The antibody Fv covered a patch of helices, strands and loops on a winged helix-turn-helix domain-containing protein from Actinomycetes, a surface mixing acidic, basic and aromatic side chains. All structures and outcomes described here were computer predictions, not measurements.

Target sequence: MSQRPVRTDGPVPVYVQIADYVEDDIKAGRLQPHDRIPTENDMHAEWGVARTTARRAVNLLRQRELVYTVPQRGTFVNPN

Starting Fv: VH: QVQLVQSGAEVKKPGASVKVSCKGSGYTFTDYFMHWVRQAPGQRLEWIGEIMTVLGVAKYNQKFKGRVTLTVDISASTAYMELSSLRSEDTAVYYCARTPIEGYTYGDIWGQGTLVTVSS VL: DVVMTQSPLSLPVTPGEPASISCRSSQSPPPYFRDKGPNWYLQKPGQSPQLLIYGISNRASGVPDRFSGSGSGTDFTLKISRVEAEDVGVYYCMQFLYGQATFGQGTKVEIK

Predicted complex (target, then binder):
């Protein structure tokens, strides 16, 4: 069970909550520049979310310019 | 056959620099990070840094930041570690080790090690 | 800032007996990292380190099933169910957190 739960019955979409947790880890230095962020499998294990929800979270982090994707190798923290 | 082959032993004076090479063969070089780890005589393993080969982006142990530079030559499937301003405390065996970029098998294959001796 | 502390640092063993090595991390990993580390390595005399266990409990390719890893939070264990002569060497735990890899001090396993 996740120590950082997501709420499915509130106004904030689950994928936004996941993206916010990952952003917090980046801001706190728990994820450093060029670190790999949680994979879709990691997000499923942590929060029980479908692959599409995990992808939306990753897409949001990319839109925020917090991460970059290397095709077929993963998504990593953007140094900004 | 997957292997990492490192350059030969080096003897250096304090203040000099050394550049160790690590050539990968038998696998897709750009699918892996290359890590560098050293071991001074009788001491524990000490991580120096890693380089994402596909992008040439390196991360360093803060202890070595400013003295170590990691680079790659993708066309030669070779990673390099250069350590500058050498001190006697830098005498160690230097290893390269690979880790899949997508995966968690850190150091699934290691090079044979390169002895660097720093003496006056 | 992560410190990995191994116990014991020296472990004389009798062949055929079990052995157990403890590794403690100074920090609990973030929740979604808990299944990815630590790794365990064996460095036999005169050799490069070799990966034994990754992600706490997964045996690397070619590693005999007498080796097993377990643990959670900050406390982890490598067990050898029946020590063989070829198992002598120095065992290291390692965790990759916060952009840094950190090795324990090593545990020297030797035949008594």
């Amino acid at each position: 069970m996740s120590q950082r739960p997501v709420r499915t019955d509130g106004p904030v979409p689950v994928y936004v909550q996941i993206a916010d947790y990952v952003e917090d880890d980046i801001k706190a230095g728990r994820l450093q520049p060029h670190d790999r962020i949680p994979t879709e499998n990691d997000m499923h294990a942590e929060w029980g979310v479908a692959r599409t929800t995990a992808r939306r979270a990753v897409n949001l982090l990319r839109q925020r310019e917090l991460v970059y994707t290397v095709p077929q190798r993963g998504t990593f923290v953007n140094p900004n | 056959q997957v292997q990492l082959v490192q350059s030969g032993a080096e003897v250096k004076k304090p203040g000099a620099s050394v550049k160790v090479s690590c050539k990968g063969s038998g696998y897709t070089f750009t699918d892996y990070f290359m890590h560098w780890v050293r071991q001074a005589p009788g001491q524990r393993l000490e991580w120096i840094g890693e380089i994402m080969t596909v992008l040439g982006v390196a991360k360093y142990n803060q202890k070595f930041k400013g003295r170590v530079t990691l680079t790659v030559d993708i066309s030669a499937s070779t990673a390099y570690m250069e350590l500058s301003s050498l001190r006697s405390e830098d005498t160690a065996v230097y290893y390269c080790a690979r880790t899949p970029i997508e995966g968690y098998t850190y150091g699934d294959i290691w090079g044979q090690g390169t002895l660097v001796t720093v003496s006056s | 800032d992560v410190v990995m502390t191994q116990s014991p640092l020296s472990l004389p063993v009798t062949p055929g007996e079990p052995a157990s090595i403890s590794c403690r991390s100074s920090q609990s990993p973030p929740p979604y990292f808990r299944d990815k580390g630590p790794n365990w390595y064996l460095q036999k005399p005169g050799q490069s380190p070799q990966l034994l266990i990754y992600g706490i409990s997964n045996r690397a390719s070619g590693v005999p099933d007498r080796f097993s890893g377990s643990g959670s939070g900050t406390d982890f264990t490598l067990k050898i169910s029946r020590v063989e002569a070829e198992d002598v060497g120095v065992y290291y735990c390692m965790q990759f957190l916060y952009g840094q890899a950190t090795f324990g001090q090593g545990t020297k396993v030797e035949i008594k």

Numbering runs sequentially along each chain. Antibody residues are marked heavy or light, and all others belong to the target.

At the start, the heavy chain covered the target's strands. Heavy M52 and I101 lay against F76, while R73 met heavy T30, D31, V54, I101 and E102. Heavy K59 formed a salt bridge with D35, and the CDR-H3 backbone hydrogen-bonded to R36. The light chain faced the acidic residues of the helices, with light Y32 at D25, light R34 at E46 and light K36 at D42. Each variant was built on and compared with the best design so far, called the reference.

The first variant combined light Y32Q with light G99R and ranked far worse. Light Y32 had hydrogen-bonded to D25 and rested against P38 and E46, whereas light G99 had only grazed Q32 and D35. The variant could not be placed reliably on the target. Losing the aromatic ring was a plausible cause, but this pair alone could not separate the two effects.

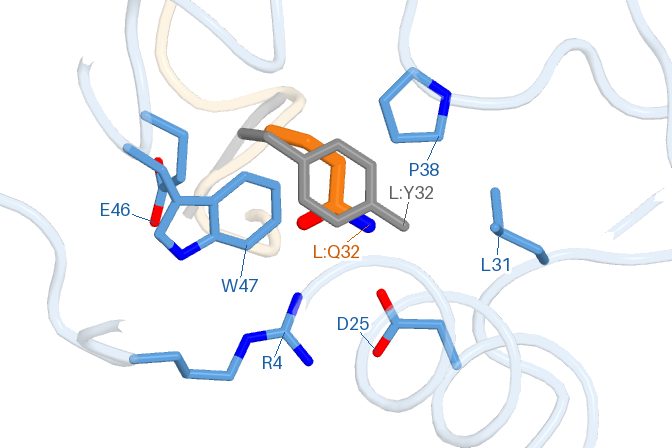
Light Y32Q, laid onto the earlier design's pose, with the old side chain gray, the new one orange, and target residues including D25, P38 and E46 blue. These views use one predicted model apiece and draw its polar contacts as dashes; the text goes by what most predictions agree on, which may be fewer bonds.

Heavy E102S, in CDR-H3, was predicted to boost binding. The glutamate had touched R73 without forming a salt bridge. Serine kept that contact and added a backbone hydrogen bond to R36, suggesting that a smaller side chain let the loop settle more comfortably. This variant became the reference.

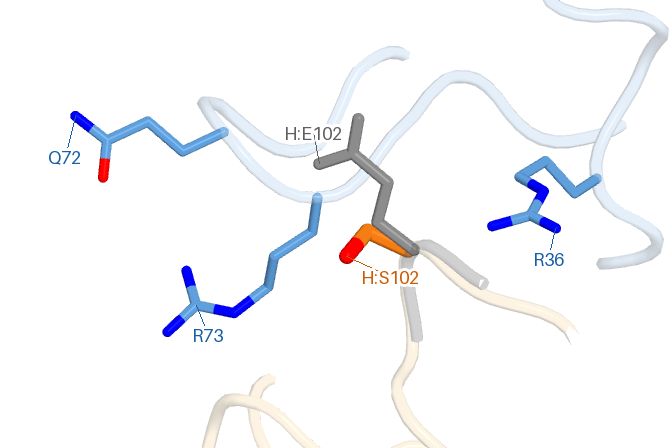
Heavy E102S beside target R36, Q72 and R73.

With heavy M52L, in CDR-H2, predicted affinity decreased sharply. Methionine had pressed against F76, and leucine yielded no dependable binding geometry. Both are hydrophobic, so shape probably mattered: a flexible, unbranched side chain can follow an aromatic ring in ways a branched one cannot.

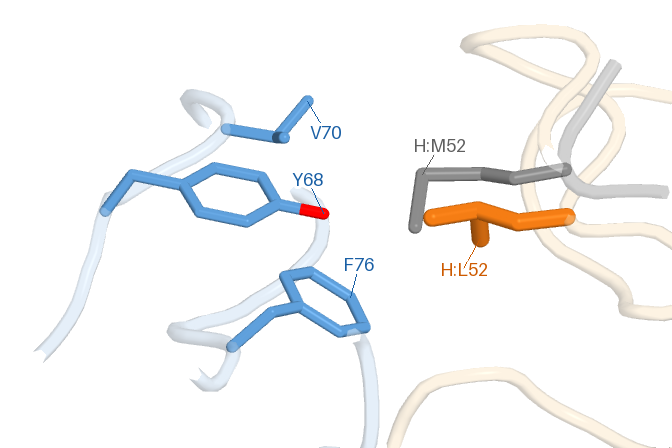
Heavy M52L with target Y68, V70 and F76.

Heavy I101E and light P31H together were predicted to destabilize the complex severely. The isoleucine had contacted R73 and F76, its backbone bonding to R36, and the proline had touched Q3. The new contacts were too uncertain to read. Placing a carboxylate against F76 could be costly, even near an arginine, although the histidine may also have contributed.

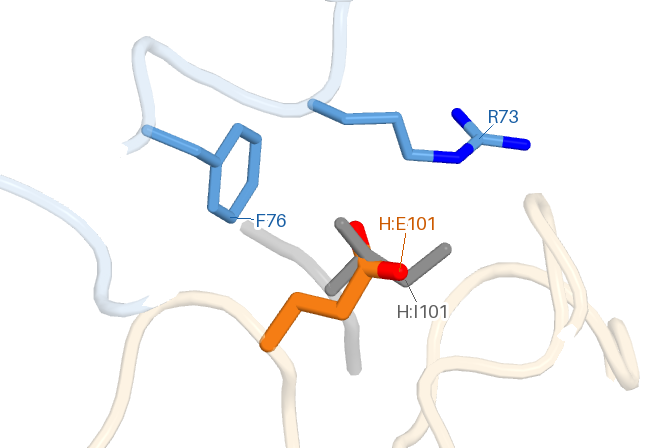
Heavy I101E next to target R73 and F76.

Light G99R on its own ranked worse. Where glycine had brushed Q32 and D35, this CDR-L3 arginine packed against both and formed a salt bridge with D35. The added contacts did not explain the decline. Perhaps the loop needed glycine's flexibility, or D35, already paired with heavy K59, had little to gain from another cation.

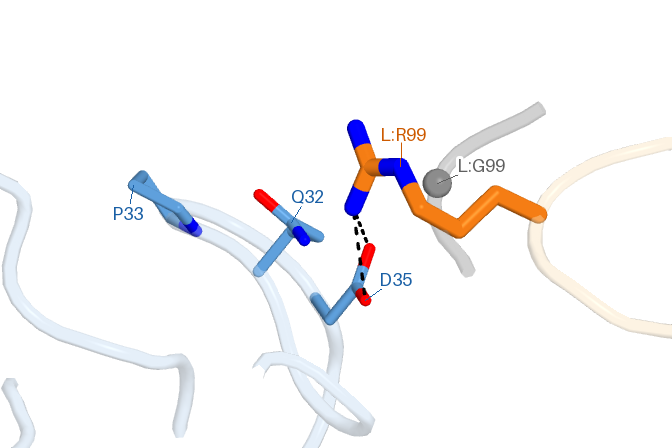
Light G99R near target Q32, P33 and D35.

Light R34V left predicted affinity about the same. In the current reference, this CDR-L1 arginine only skimmed A45 and E46, and valine made no lasting contact. Elsewhere, light Y32 gained contact with target L31, while heavy I101 and G103 lost their backbone bonds to R36. The arginine seemed dispensable here, but the swap was not kept.

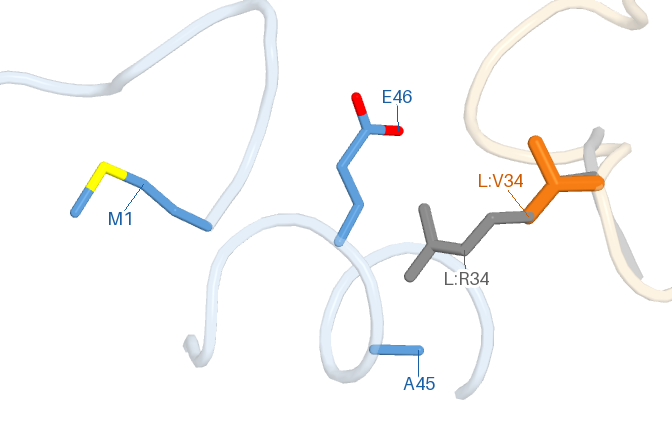
Light R34V with target M1, A45 and E46.

Heavy K59M was expected to hurt binding. The CDR-H2 lysine's salt bridge with D35 gave way to faint contacts with P33 and D35. Because methionine has a similar reach but is neutral, the result pointed to the positive charge as the useful feature.

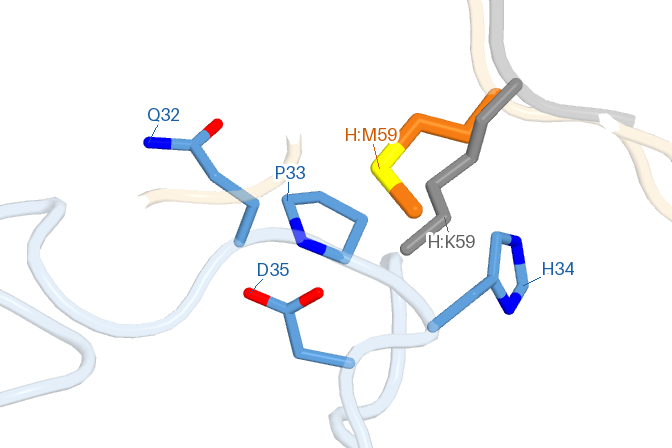
Heavy K59M beside target P33, H34 and D35.

The variant carrying heavy V54W ranked far below the reference. Valine in this CDR-H2 position had nestled against R73, and with tryptophan no trustworthy arrangement of the complex emerged. Given how many heavy-chain residues surrounded R73, there was probably little room for an indole ring.

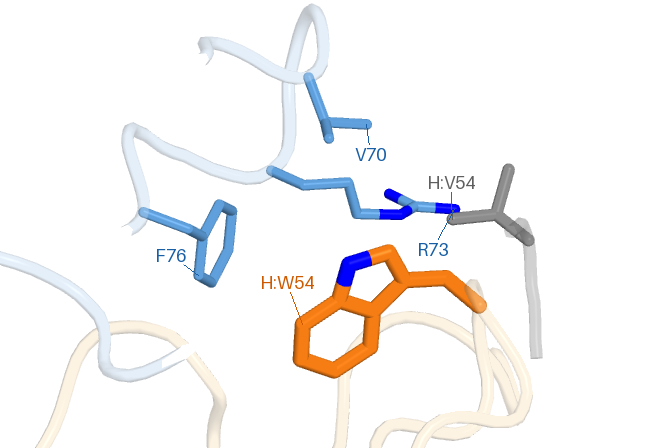
Heavy V54W with target V70, R73 and F76.

Pairing heavy K59Y with light F96K was predicted to diminish binding greatly. Tyrosine could not supply the lysine's charge to D35, while light F96 had made no stable target contact and may instead have supported the antibody's own loops. The variant's position on the target was uncertain, and neither swap could be singled out.

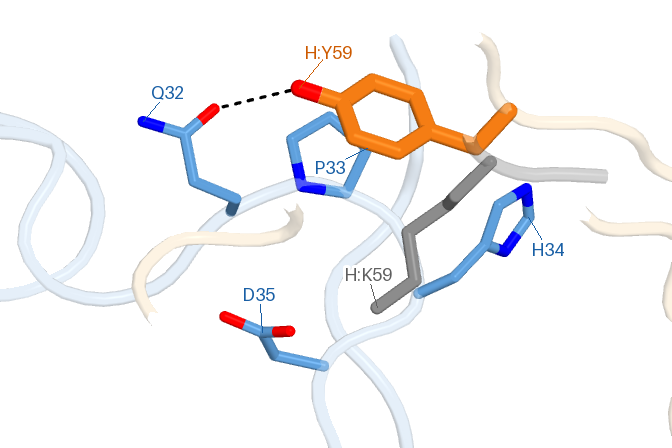
Heavy K59Y near target Q32, P33, H34 and D35.

Light Y32D caused a large decrease in predicted affinity. The tyrosine had hydrogen-bonded to D25 and lain against D25, P38, E46 and W47, whereas aspartate gave no reliable model of the complex. It removed the ring and introduced a negative charge at a site flanked by acids, both likely penalties. Loss of the ring would also fit the earlier variant containing light Y32Q.

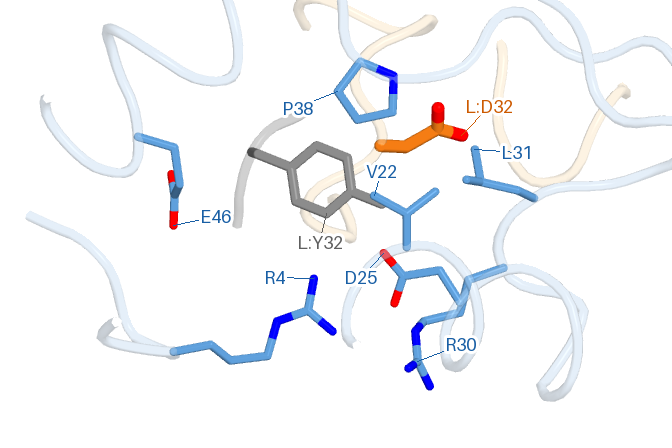
Light Y32D, superimposed on the earlier design's pose, with target D25, P38 and E46.

Heavy T105I together with light Q100R ranked better. Neither position made a persistent target contact before or after, so the contacts offered no explanation. An indirect effect on loop shape or overall charge was possible, but neither swap could be credited separately. Both were carried into the new reference.

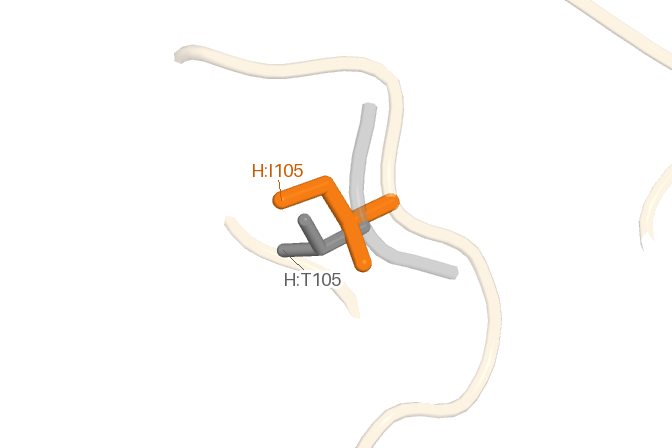
Heavy T105I, with no target residue close enough to be drawn.

Light P30L, in CDR-L1, was predicted to stabilize the complex. Proline had not engaged the target consistently, but leucine reached target D25, R30 and L31, and light F33 gained contact with I37. The leucine probably extended the nonpolar interface over target L31 and the aliphatic stem of R30, and removing proline may have helped the loop adjust. The swap joined the reference.

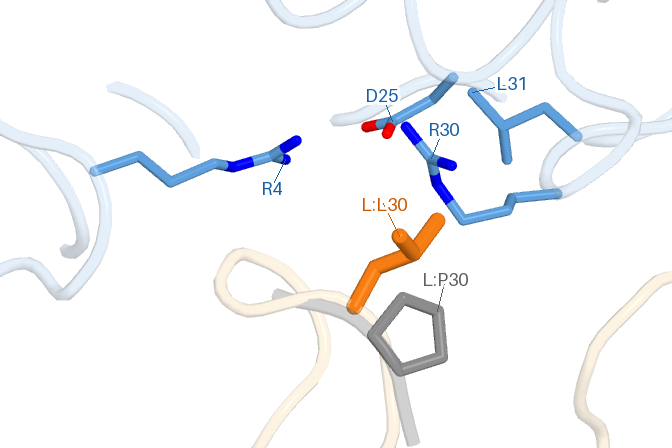
Light P30L with target R4, D25, R30 and L31.

At the next position, light P31W was predicted to diminish binding. Proline had contacted R4, and tryptophan kept that contact while adding P38, E46 and W47. However, light Y32 lost its packing against E46 and W47, and light F33 lost target L31. The large ring apparently competed for surface that its neighbor already used well.

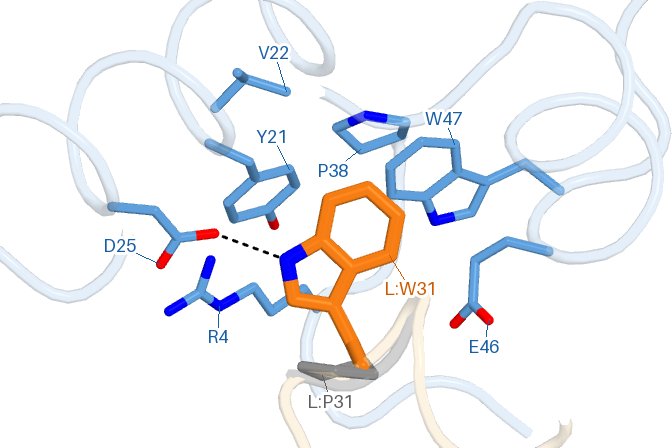
Light P31W among target R4, P38, E46 and W47.

Heavy Y104F ranked about level with the reference and was not retained. Phenylalanine stayed against R36 but gave up the tyrosine's packing and hydrogen bond with D42, and light F33 lost contact with target L31. The hydroxyl therefore seemed to add little, as can happen when a hydrogen bond merely replaces one with water.

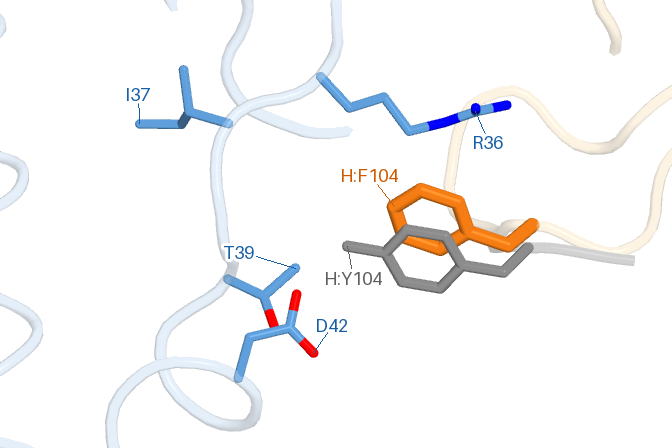
Heavy Y104F beside target R36, T39 and D42.

Predicted affinity decreased with heavy I101W. Tryptophan preserved the backbone bond to R36 and the contacts with R73 and F76, and also reached V70. Meanwhile heavy S102 lost touch with R73, and heavy G103 lost its backbone bond to R36. That bond had also disappeared with light R34V at no net cost, so broader crowding of CDR-H3 seemed the likelier cause.

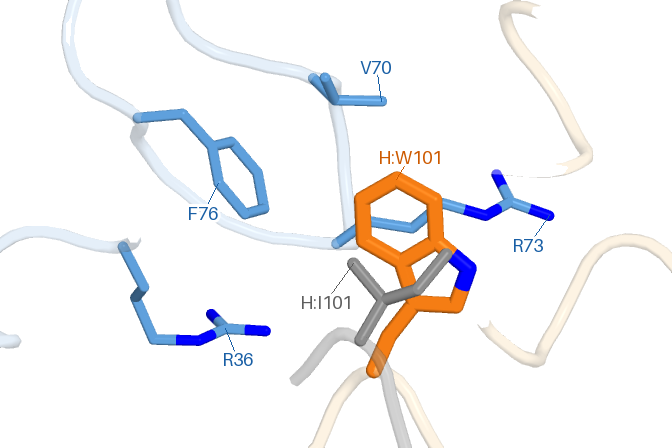
Heavy I101W with target R36, V70, R73 and F76.

The best design overall carried heavy E102S, heavy T105I, light P30L and light Q100R. It ranked far better than the starting Fv, and its interface was modelled with confidence.

Final Fv: VH: QVQLVQSGAEVKKPGASVKVSCKGSGYTFTDYFMHWVRQAPGQRLEWIGEIMTVLGVAKYNQKFKGRVTLTVDISASTAYMELSSLRSEDTAVYYCARTPISGYIYGDIWGQGTLVTVSS VL: DVVMTQSPLSLPVTPGEPASISCRSSQSPLPYFRDKGPNWYLQKPGQSPQLLIYGISNRASGVPDRFSGSGSGTDFTLKISRVEAEDVGVYYCMQFLYGRATFGQGTKVEIK

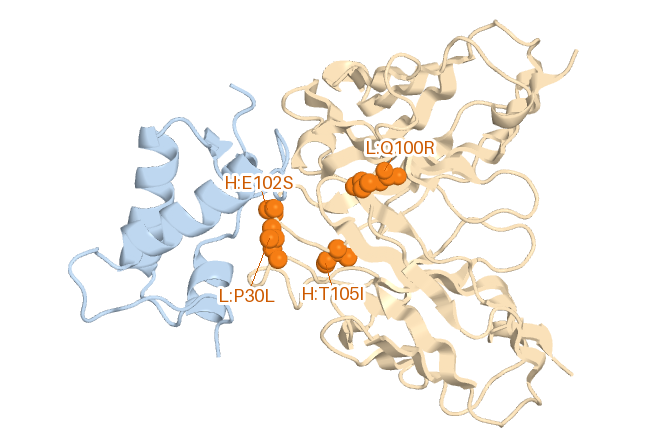
The whole final complex, with the target pale blue, the antibody pale orange, and side chains that differ from the start as orange spheres.

On this target, the predictions favored closely fitted, medium-sized hydrophobic side chains over R73 and F76, namely heavy M52, V54 and I101, with a small serine at heavy 102. They favored a positive charge at heavy 59 opposite D35, and either aromatic residue tried at heavy 104 served against R36. Salt bridges from heavy D31 to R73 and light K36 to D42 were present in the final model but went untested. On the helical side, the preferred arrangement was light Y32 bonding to D25 and lying over P38, E46 and W47, with light L30 covering target R30 and L31. Away from direct contact, heavy I105 and light R100 were favored as a pair.

The predictions argued against tryptophan at heavy 54, heavy 101 or light 31, leucine at heavy 52, arginine at light 99, an acid at light 32, and loss of the charge at heavy 59. Extra contacts alone were no guarantee of improvement: the favored way to enlarge the interface was to reach adjacent nonpolar surface while leaving established contacts in place.